A cysteine, the only one at the binding site, lay in a loop of the target, a flavin reductase family protein from Acetobacter tropicalis. The site spanned loops, strands and helices, and the binder was a nanobody of 124 residues. None of the designs was made or assayed, so every structure and every effect on binding described here is a computed prediction.

Target sequence: MTTLTSDAFRHAMSHFATGVAVVTARGEDGEQGATISALSSVSLDPLMLLICLNRKSSTCRAIEQSGRFGVSILRQSQGAVALHFAGPAKDKQFDDYCVRQEDGLFFVCDALVQIGVEVV

Starting nanobody: QVQLVESGGGLVQAGGSLKVSCAASGRTSDVIVYAWFRQAPGKEREFVSGILIQDLAYYADSVKGRFTISRDNTKNTVSLQMDSLKPEDTAVYYCAAGLSGEINFDDEDNYDYWGQGTQVTVSS

Folding the sequences together gives this model.
């Protein structure tokens, strides 16, 4: 998928209503990831979404460093994955949970929706 | 903007059960996570359990299998059912609520609002 239409974007974001997602990014300290429960579509032209992270978080720092992140909207069956990425940073691991792309983005395996995002 | 009031604390014998509740009021529609923390005399406050508005629950190792967190969205209440209580569970139990989109259950900085606490005392 090289370009999202506004209809495809709206459809993808509709899967998040009351759900959970995992945000992932690679920074200077390696792979980071966090469960989020707030994801909003803020524009259809240009396509934009909004996430909110704690300013002190290692995931926020990784996003600031790389300028890019992945969003994985989870399936209802993936509660255990949501809890894994909501736990302490020292306990997080990625090899068993994520699929990596050649461009450096990575996503939760088998997620309902996987979106690559550039920071603006 | 969110007020949290705990209730249900008291004295119970070891092996007994107790339920504490947290009533949330104000702008509760912005809350994404609720949690219970506890602080025993002379100790630092520690995480007990948390729950997302999607009802996904997380527990500290010391209480897994004994405590159950639940949420009633209709009443804006969060409850902690505590079974098989031990003297080391004696503490003031605090309810907390977080508004950020990022979830980090055991980090106190993740929570924006706190209750005044309710005392739970487990006698041997």
């Amino acid at each position: 998928m090289t370009t999202l239409t506004s209809d495809a974007f709206r459809h993808a974001m509709s899967h998040f209503a009351t759900g959970v997602a995992v945000v992932t990014a690679r920074g200077e300290d390696g792979e980071q990831g966090a469960t989020i429960s707030a994801l909003s579509s803020v524009s259809l032209d240009p396509l934009m979404l909004l996430i909110c992270l704690n300013r002190k978080s290692s995931t926020c720092r990784a996003i600031e460093q790389s300028g890019r992140f992945g969003v994985s909207i989870l399936r209802q069956s993936q509660g255990a994955v949501a809890l894994h990425f909501a736990g302490p940073a020292k306990d997080k691991q990625f090899d068993d949970y994520c699929v990596r792309q050649e461009d450096g983005l990575f996503f939760v395996c088998d997620a309902l929706v996987q979106i690559g995002v550039e920071v603006v | 903007q969110v007020q949290l009031v705990e209730s249900g604390g008291g004295l119970v014998q070891a092996g007994g059960s107790l339920k504490v509740s947290c009533a949330a009021s104000g702008r509760t529609s912005d809350v994404i996570v609720y949690a219970w923390f506890r602080q025993a005399p002379g100790k630092e406050r520690e995480f007990v359990s948390g729950i997302l508005i999607q009802d996904l629950a997380y527990y500290a190792d010391s209480v897994k299998g004994r405590f159950t967190i639940s949420r009633d969205n209709t009443k804006n209440t969060v409850s902690l059912q505590m079974d098989s209580l031990k003297p080391e569970d004696t503490a003031v139990y605090y309810c907390a609520a977080g508004l950020s989109g990022e979830i980090n259950f055991d980090d106190e900085d993740n929570y924006d609002y706190w209750g005044q606490g309710t005392q739970v005392t487990v006698s041997s």

Residues are numbered sequentially along each chain, without an antibody numbering scheme. All replacements were in the nanobody's binding loops, CDR1, CDR2 and CDR3, and each trial began from the baseline, the best design up to that point.

Trial 1 combined p.Leu56Ala in CDR2 with p.Ile103Leu in CDR3. Leu56 had rested against target Gly79 and Leu83, while Ile103 had touched target Ala86 and shared a backbone hydrogen bond with Thr35. Predicted binding was much weaker. The nanobody could no longer be placed reliably, so there were no new contacts to interpret. Lost hydrophobic surface at 56, altered branching at 103, or both may have been responsible.

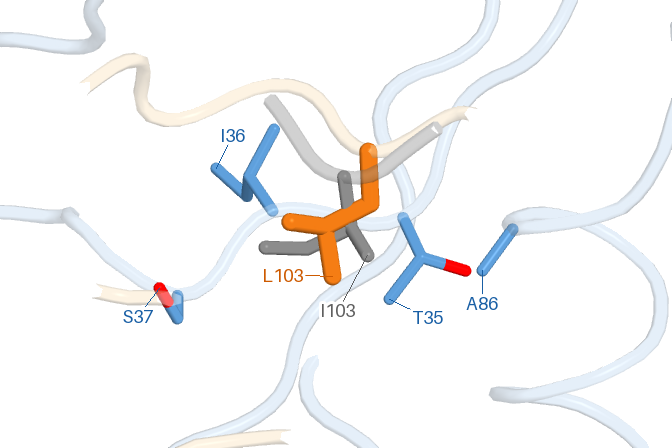
The p.Ile103Leu replacement, with the old side chain gray, the new one orange, and target Thr35, Ile36, Ser37 and Ala86 blue. In every panel, a dashed line is a polar contact in that particular model; the discussion ignores those that don't recur across predictions.

Trial 2 paired p.Ile32Thr in CDR1 with p.Ile103Val. Ile32 had leaned on target Ser37, and Ile103 had met target Thr35 and Ala86. Predicted binding stayed about level, and the baseline stood. Thr32 only grazed Ser37, whereas Val103 preserved isoleucine's contacts. Valine, like isoleucine, branches next to the backbone, which may have maintained the local shape.

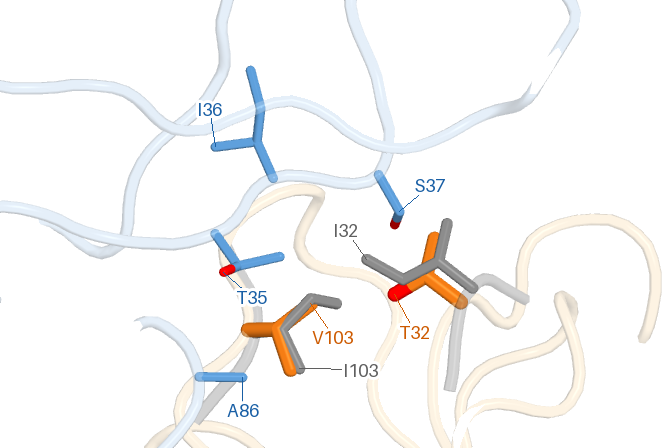
The replacements p.Ile103Val and p.Ile32Thr beside target Thr35, Ile36, Ser37 and Ala86.

Trial 3 made p.Gln54Asn and p.Ala57Phe in CDR2. Gln54 had hydrogen bonded to the target's Ser37 and to the backbone of Thr18 and Gly19, and had touched Val20; Ala57 had just brushed target Leu83. The result was far weaker predicted binding. The nanobody's new asparagine held no lasting contact, and Phe57 gained nothing. An amide on a side chain one carbon shorter probably could not reach, although the bulky phenylalanine may also have contributed.

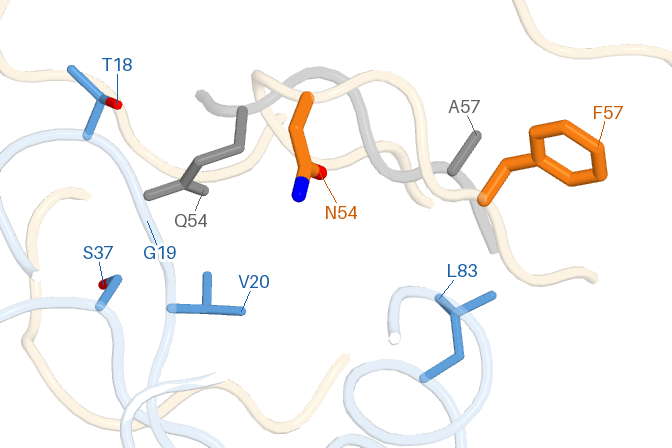
The replacements p.Gln54Asn and p.Ala57Phe with target Thr18, Gly19, Val20, Ser37 and Leu83.

Trial 4 introduced p.Phe105Leu in CDR3. The phenylalanine had lain against Leu83 and Ala86 on a target helix, with a backbone hydrogen bond to Ala86. Binding was predicted to be weaker. Leu105 still held Ala86 but missed Leu83, and a salt bridge between nanobody Asp109 and target Lys56 disappeared. Leucine is hydrophobic too, but apparently could not span the surface that the ring had covered.

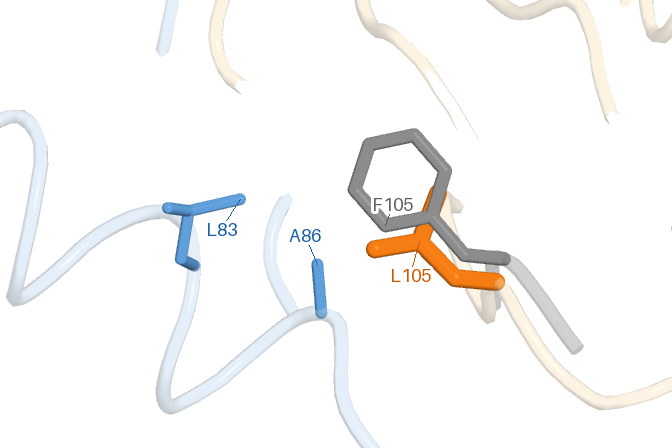
The p.Phe105Leu replacement beside target Leu83 and Ala86.

Trial 5, p.Phe105Val, replaced the same ring over target Leu83 and Ala86. Predicted binding became much weaker, and no dependable arrangement of the complex emerged. With no contacts to inspect, the reason remained uncertain, but valine has even less reach than leucine.

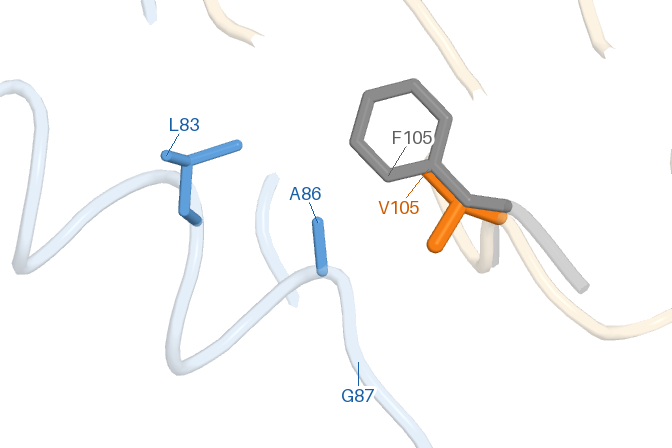
The p.Phe105Val replacement near target Leu83, Ala86 and Gly87.

Trial 6 made p.Gly101Thr in CDR3, where glycine had offered only a backbone hydrogen bond to target Ser37. Predicted binding was stronger, and this design became the baseline. Thr101 kept that bond, touched target Ala38 and hydrogen bonded to the backbone of Cys52. Nanobody Tyr58 also settled against target Leu83, while Ile32 eased away from target Ser37, Gln54 left target Val20, and Glu102 lost its backbone bond to target Cys52. A side chain here may have filled empty space or steadied a flexible loop.

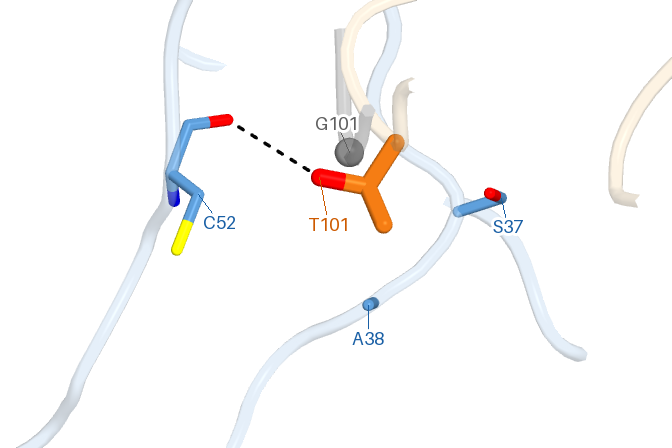
The p.Gly101Thr replacement with target Ser37, Ala38 and Cys52.

Trial 7 brought p.Asn104His and p.Asp106Met into CDR3. Asn104 had skimmed target Ala86 and Gly87, and Asp106 had sat against target Pro88. The pair gave stronger predicted binding and was carried forward. His104 made only faint contact with target Asn54, Ser57 and Ala86, Met106 stayed on Pro88, and nanobody Gln54 regained target Val20. Methionine plausibly suited proline's nonpolar ring better than a charged aspartate did, but neither replacement was tried alone.

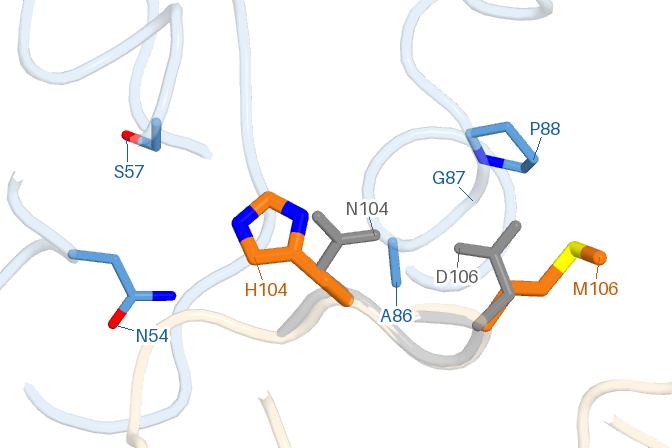
The replacements p.Asn104His and p.Asp106Met among target Asn54, Ser57, Ala86, Gly87 and Pro88.

Trial 8 joined p.Ile32Pro in CDR1 to p.Ile53Gly in CDR2. Ile32 by then scarcely met target Ser37, and Ile53 had no consistent target contact. Predicted binding grew stronger, so both entered the baseline. Neither new residue added a contact, and nanobody Gln54 lost its hold on target Gly19 and Val20. The contacts did not explain the gain; a change in loop shape was one possibility.

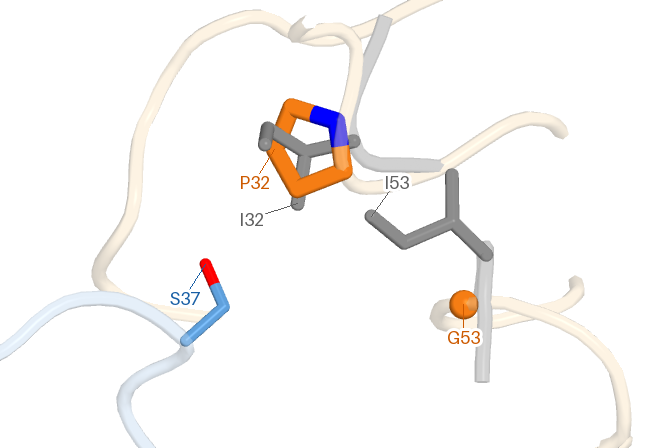
The replacements p.Ile32Pro and p.Ile53Gly with target Ser37.

Trial 9 combined p.Thr101Ile with p.Ile103Leu. Thr101 had engaged target Ser37, Ala38 and Cys52, and Ile103 had lain against target Thr35 and Ala86. This design was predicted to bind much more weakly. Ile101 pressed against target Ile36, Ala38 and Cys52 without the Cys52 hydrogen bond, and Leu103 traded Ala86 for Ser37. Despite gains elsewhere, nanobody Tyr58 left target Leu83 and Gly87, and Ser100 lost its hydrogen bond to target Asn54. The loop may have been pushed out of position. Leu103 had also featured in trial 1, which made it a suspect without isolating it.

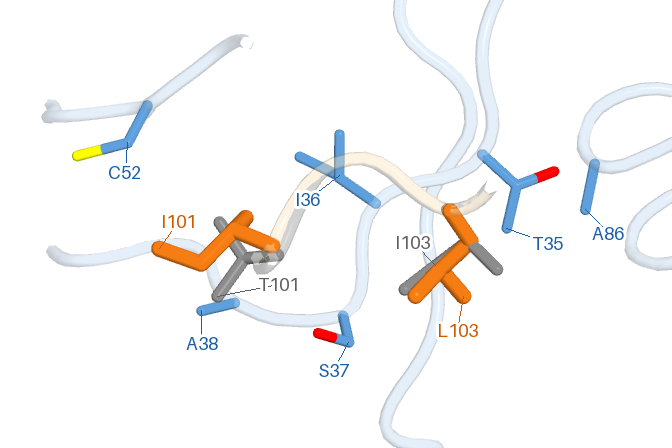
The replacements p.Thr101Ile and p.Ile103Leu with target Thr35 through Ala38, Cys52 and Ala86.

Trial 10 applied p.Phe105Asn to the ring covering target Leu83 and Ala86. Much weaker predicted binding followed. Asn105 retained only the backbone bond to Ala86, while nanobody Tyr58 lost target Gly87 and Ser100 lost target Asn54. A small polar amide was probably a poor match for this nonpolar patch.

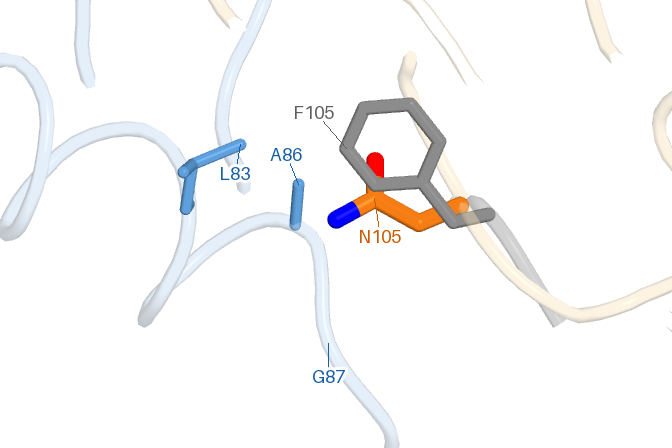
The p.Phe105Asn replacement beside target Leu83, Ala86 and Gly87.

Trial 11, p.Phe105Tyr, added a hydroxyl to that ring on target Leu83 and Ala86. Predicted binding came out weaker. Yet Tyr105 kept the old contacts, reached target Gly87 and hydrogen bonded to the Leu83 backbone, although nanobody Tyr58 lost Gly87. Stripping water from the hydroxyl, or disturbing Tyr58, may have cost more than the new bond returned.

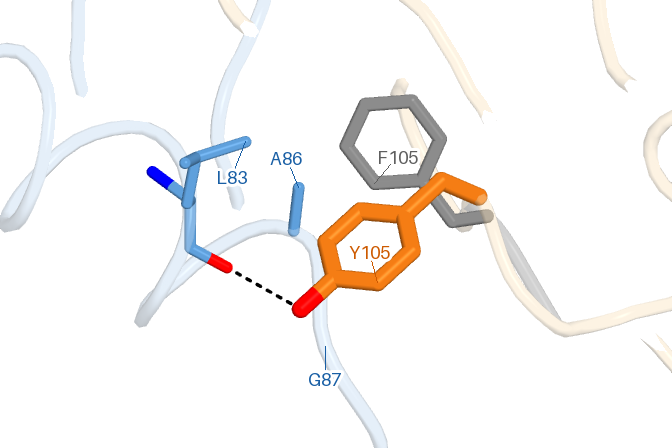
The p.Phe105Tyr replacement beside target Leu83, Ala86 and Gly87.

Trial 12 made p.Ala57Pro and p.Thr101Ser. Ala57 had lightly touched target Leu83, and Thr101 had met target Ser37, Ala38 and Cys52. Predicted binding was essentially unchanged, and neither replacement was kept. Pro57 remained peripheral, while Ser101 reproduced threonine's contacts and added a backbone bond to Ser37. Threonine's methyl group therefore seemed dispensable.

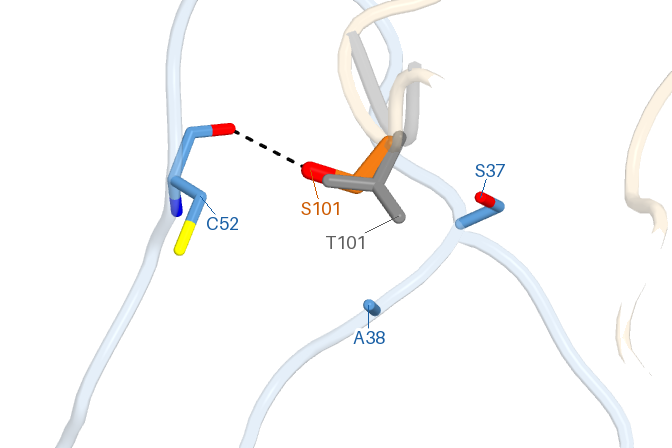
The p.Thr101Ser replacement with target Ser37, Ala38 and Cys52.

Trial 13 placed p.Glu102Asn in CDR3. The glutamate had nestled against target Ala34 and Leu53, hydrogen bonding to target Ser57 and the Asn54 backbone. Predicted binding was far weaker. Asn102 kept Leu53 and Asn54 but lost Ala34 and Ser57, and neighbouring Thr101 lost its bond to target Cys52. Glutamate's length, and perhaps its strongly hydrogen-bond-accepting carboxylate, appeared necessary to bridge these residues.

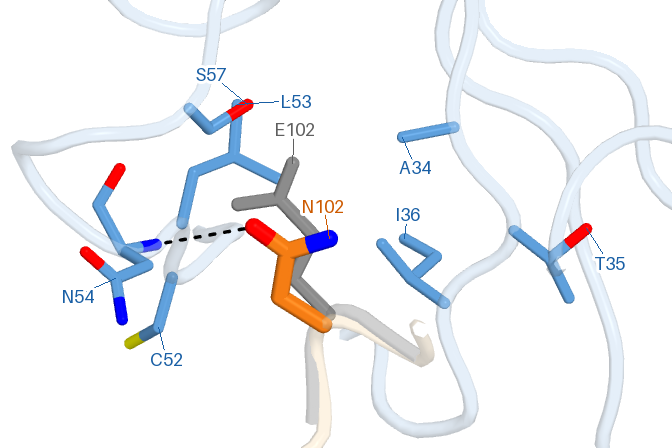
The p.Glu102Asn replacement among target residues including Ala34, Cys52, Leu53, Asn54 and Ser57.

Trial 14 coupled p.Ser100Ile with p.Phe105Val in CDR3. Ser100 had hydrogen bonded to target Asn54, and Phe105 had covered target Leu83 and Ala86. Together they made predicted binding much weaker. Ile100 found no stable partner, and Val105 kept only its backbone bond, though nanobody Pro32 and Thr101 gained contact with target Ser37. Valine alone had caused a large loss in trial 5, so the effect of Ile100 remained unknown.

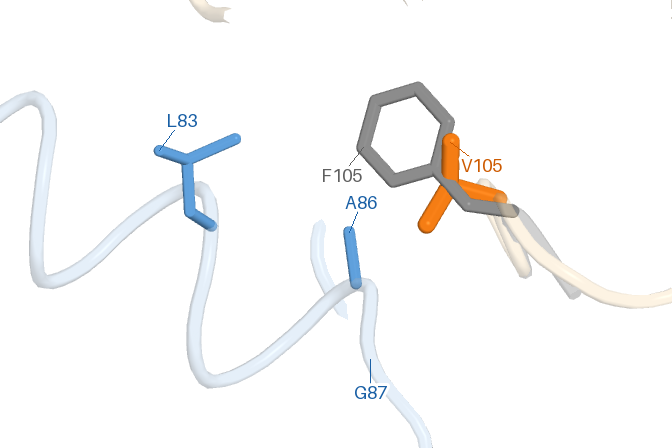
The p.Phe105Val replacement with target Leu83, Ala86 and Gly87.

Trial 15 made p.Thr101Ala, where threonine had touched target Ala38 and bonded to Ser37 and Cys52. Predicted binding hardly moved, and Thr101 stayed in the baseline. Ala101 held Ser37 and Ala38 without the Cys52 hydrogen bond. This suggested that the gain in trial 6 came mainly from having a small side chain in place of glycine, with little owed to the hydroxyl.

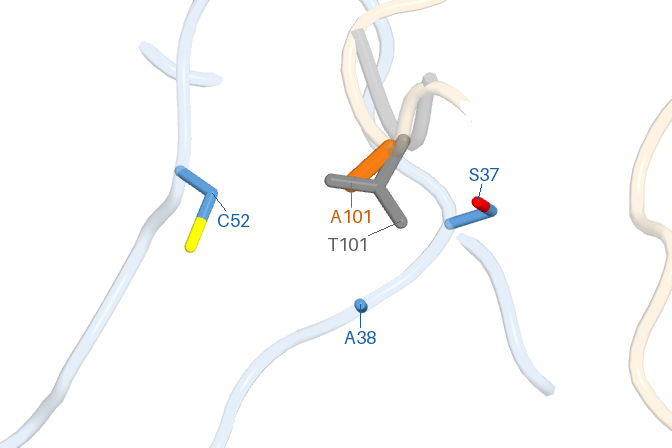
The p.Thr101Ala replacement with target Ser37, Ala38 and Cys52.

Trial 16 combined p.Pro32Ile in CDR1 with p.Tyr58Thr in CDR2. Pro32 had grazed target Ser37, while Tyr58 had rested on target Leu83 and Gly87. The prediction was for weaker binding. Ile32 still grazed Ser37, Thr58 hardly reached Leu83, and nanobody Thr101 lost its bond to target Cys52. Losing the ring was a likely cause, though undoing part of trial 8 could also have mattered.

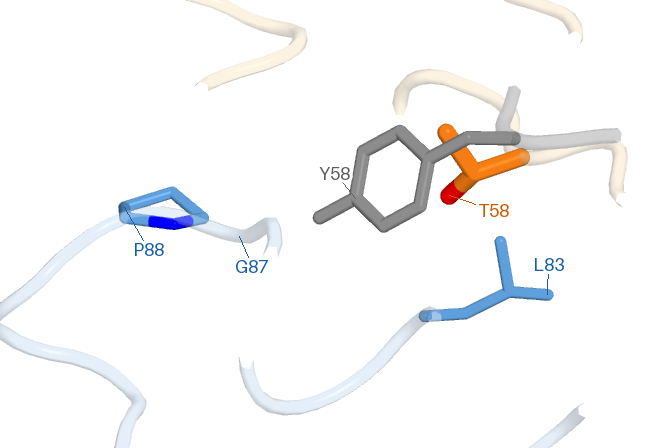
The p.Tyr58Thr replacement near target Leu83, Gly87 and Pro88.

Trial 17 introduced p.Ala57Asp and p.Tyr58Glu, where Ala57 had brushed target Leu83 and Tyr58 had covered Leu83 and Gly87. Predicted binding weakened, leaving the baseline in place. Both acidic residues made only glancing contact with Leu83. Charged groups were probably poor substitutes for a ring beside leucine, but their separate effects were not resolved.

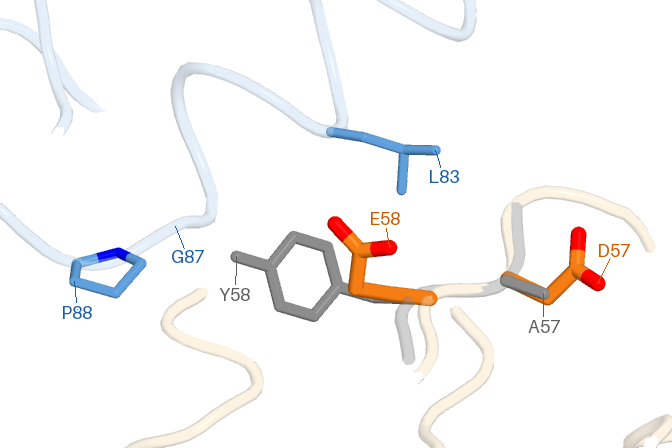
The replacements p.Tyr58Glu and p.Ala57Asp near target Leu83, Gly87 and Pro88.

The best design overall was the one from trial 8, carrying p.Ile32Pro, p.Ile53Gly, p.Gly101Thr, p.Asn104His and p.Asp106Met. Its predicted binding was much stronger than that of the starting nanobody, and its interface was modelled with confidence.

Final nanobody: QVQLVESGGGLVQAGGSLKVSCAASGRTSDVPVYAWFRQAPGKEREFVSGILGQDLAYYADSVKGRFTISRDNTKNTVSLQMDSLKPEDTAVYYCAAGLSTEIHFMDEDNYDYWGQGTQVTVSS

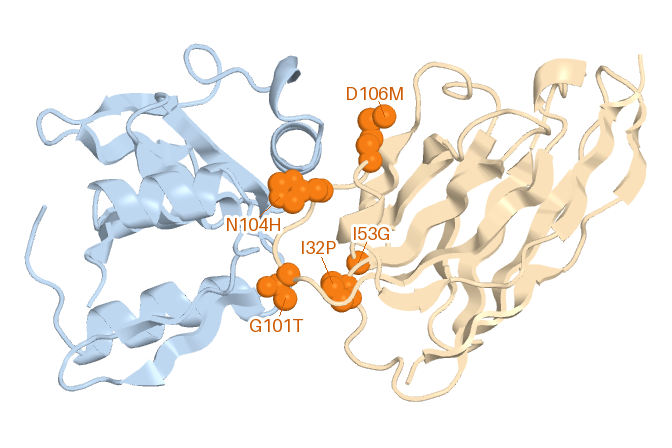
The whole final complex, with the target pale blue, the nanobody pale orange and the side chains that differ from the start as orange spheres.

The predictions favored an interface carried by CDR3, with backbone hydrogen bonds from nanobody positions 101, 103 and 105 to target Ser37, Thr35 and Ala86. They preferred a small side chain at 101 (threonine, serine or alanine), glutamate's reach at 102, isoleucine or valine at 103, and phenylalanine at 105 over target Leu83 and Ala86. In the best design, nanobody Ser100 bonded to target Asn54 and Met106 lay on target Pro88, while CDR2 added hydrophobic cover through Leu52, Leu56 and Tyr58 around target Val20, Gly79, Leu83 and Gly87.

The predictions disfavored glycine at 101, asparagine at 102, and smaller or more polar residues at 105. On the less certain evidence of paired replacements, they also argued against isoleucine at 101, leucine at 103, shortening Gln54 or Leu56, and removing the ring at 58. Side chains of suitable size and shape seemed to matter more to predicted binding than an extra hydrogen bond.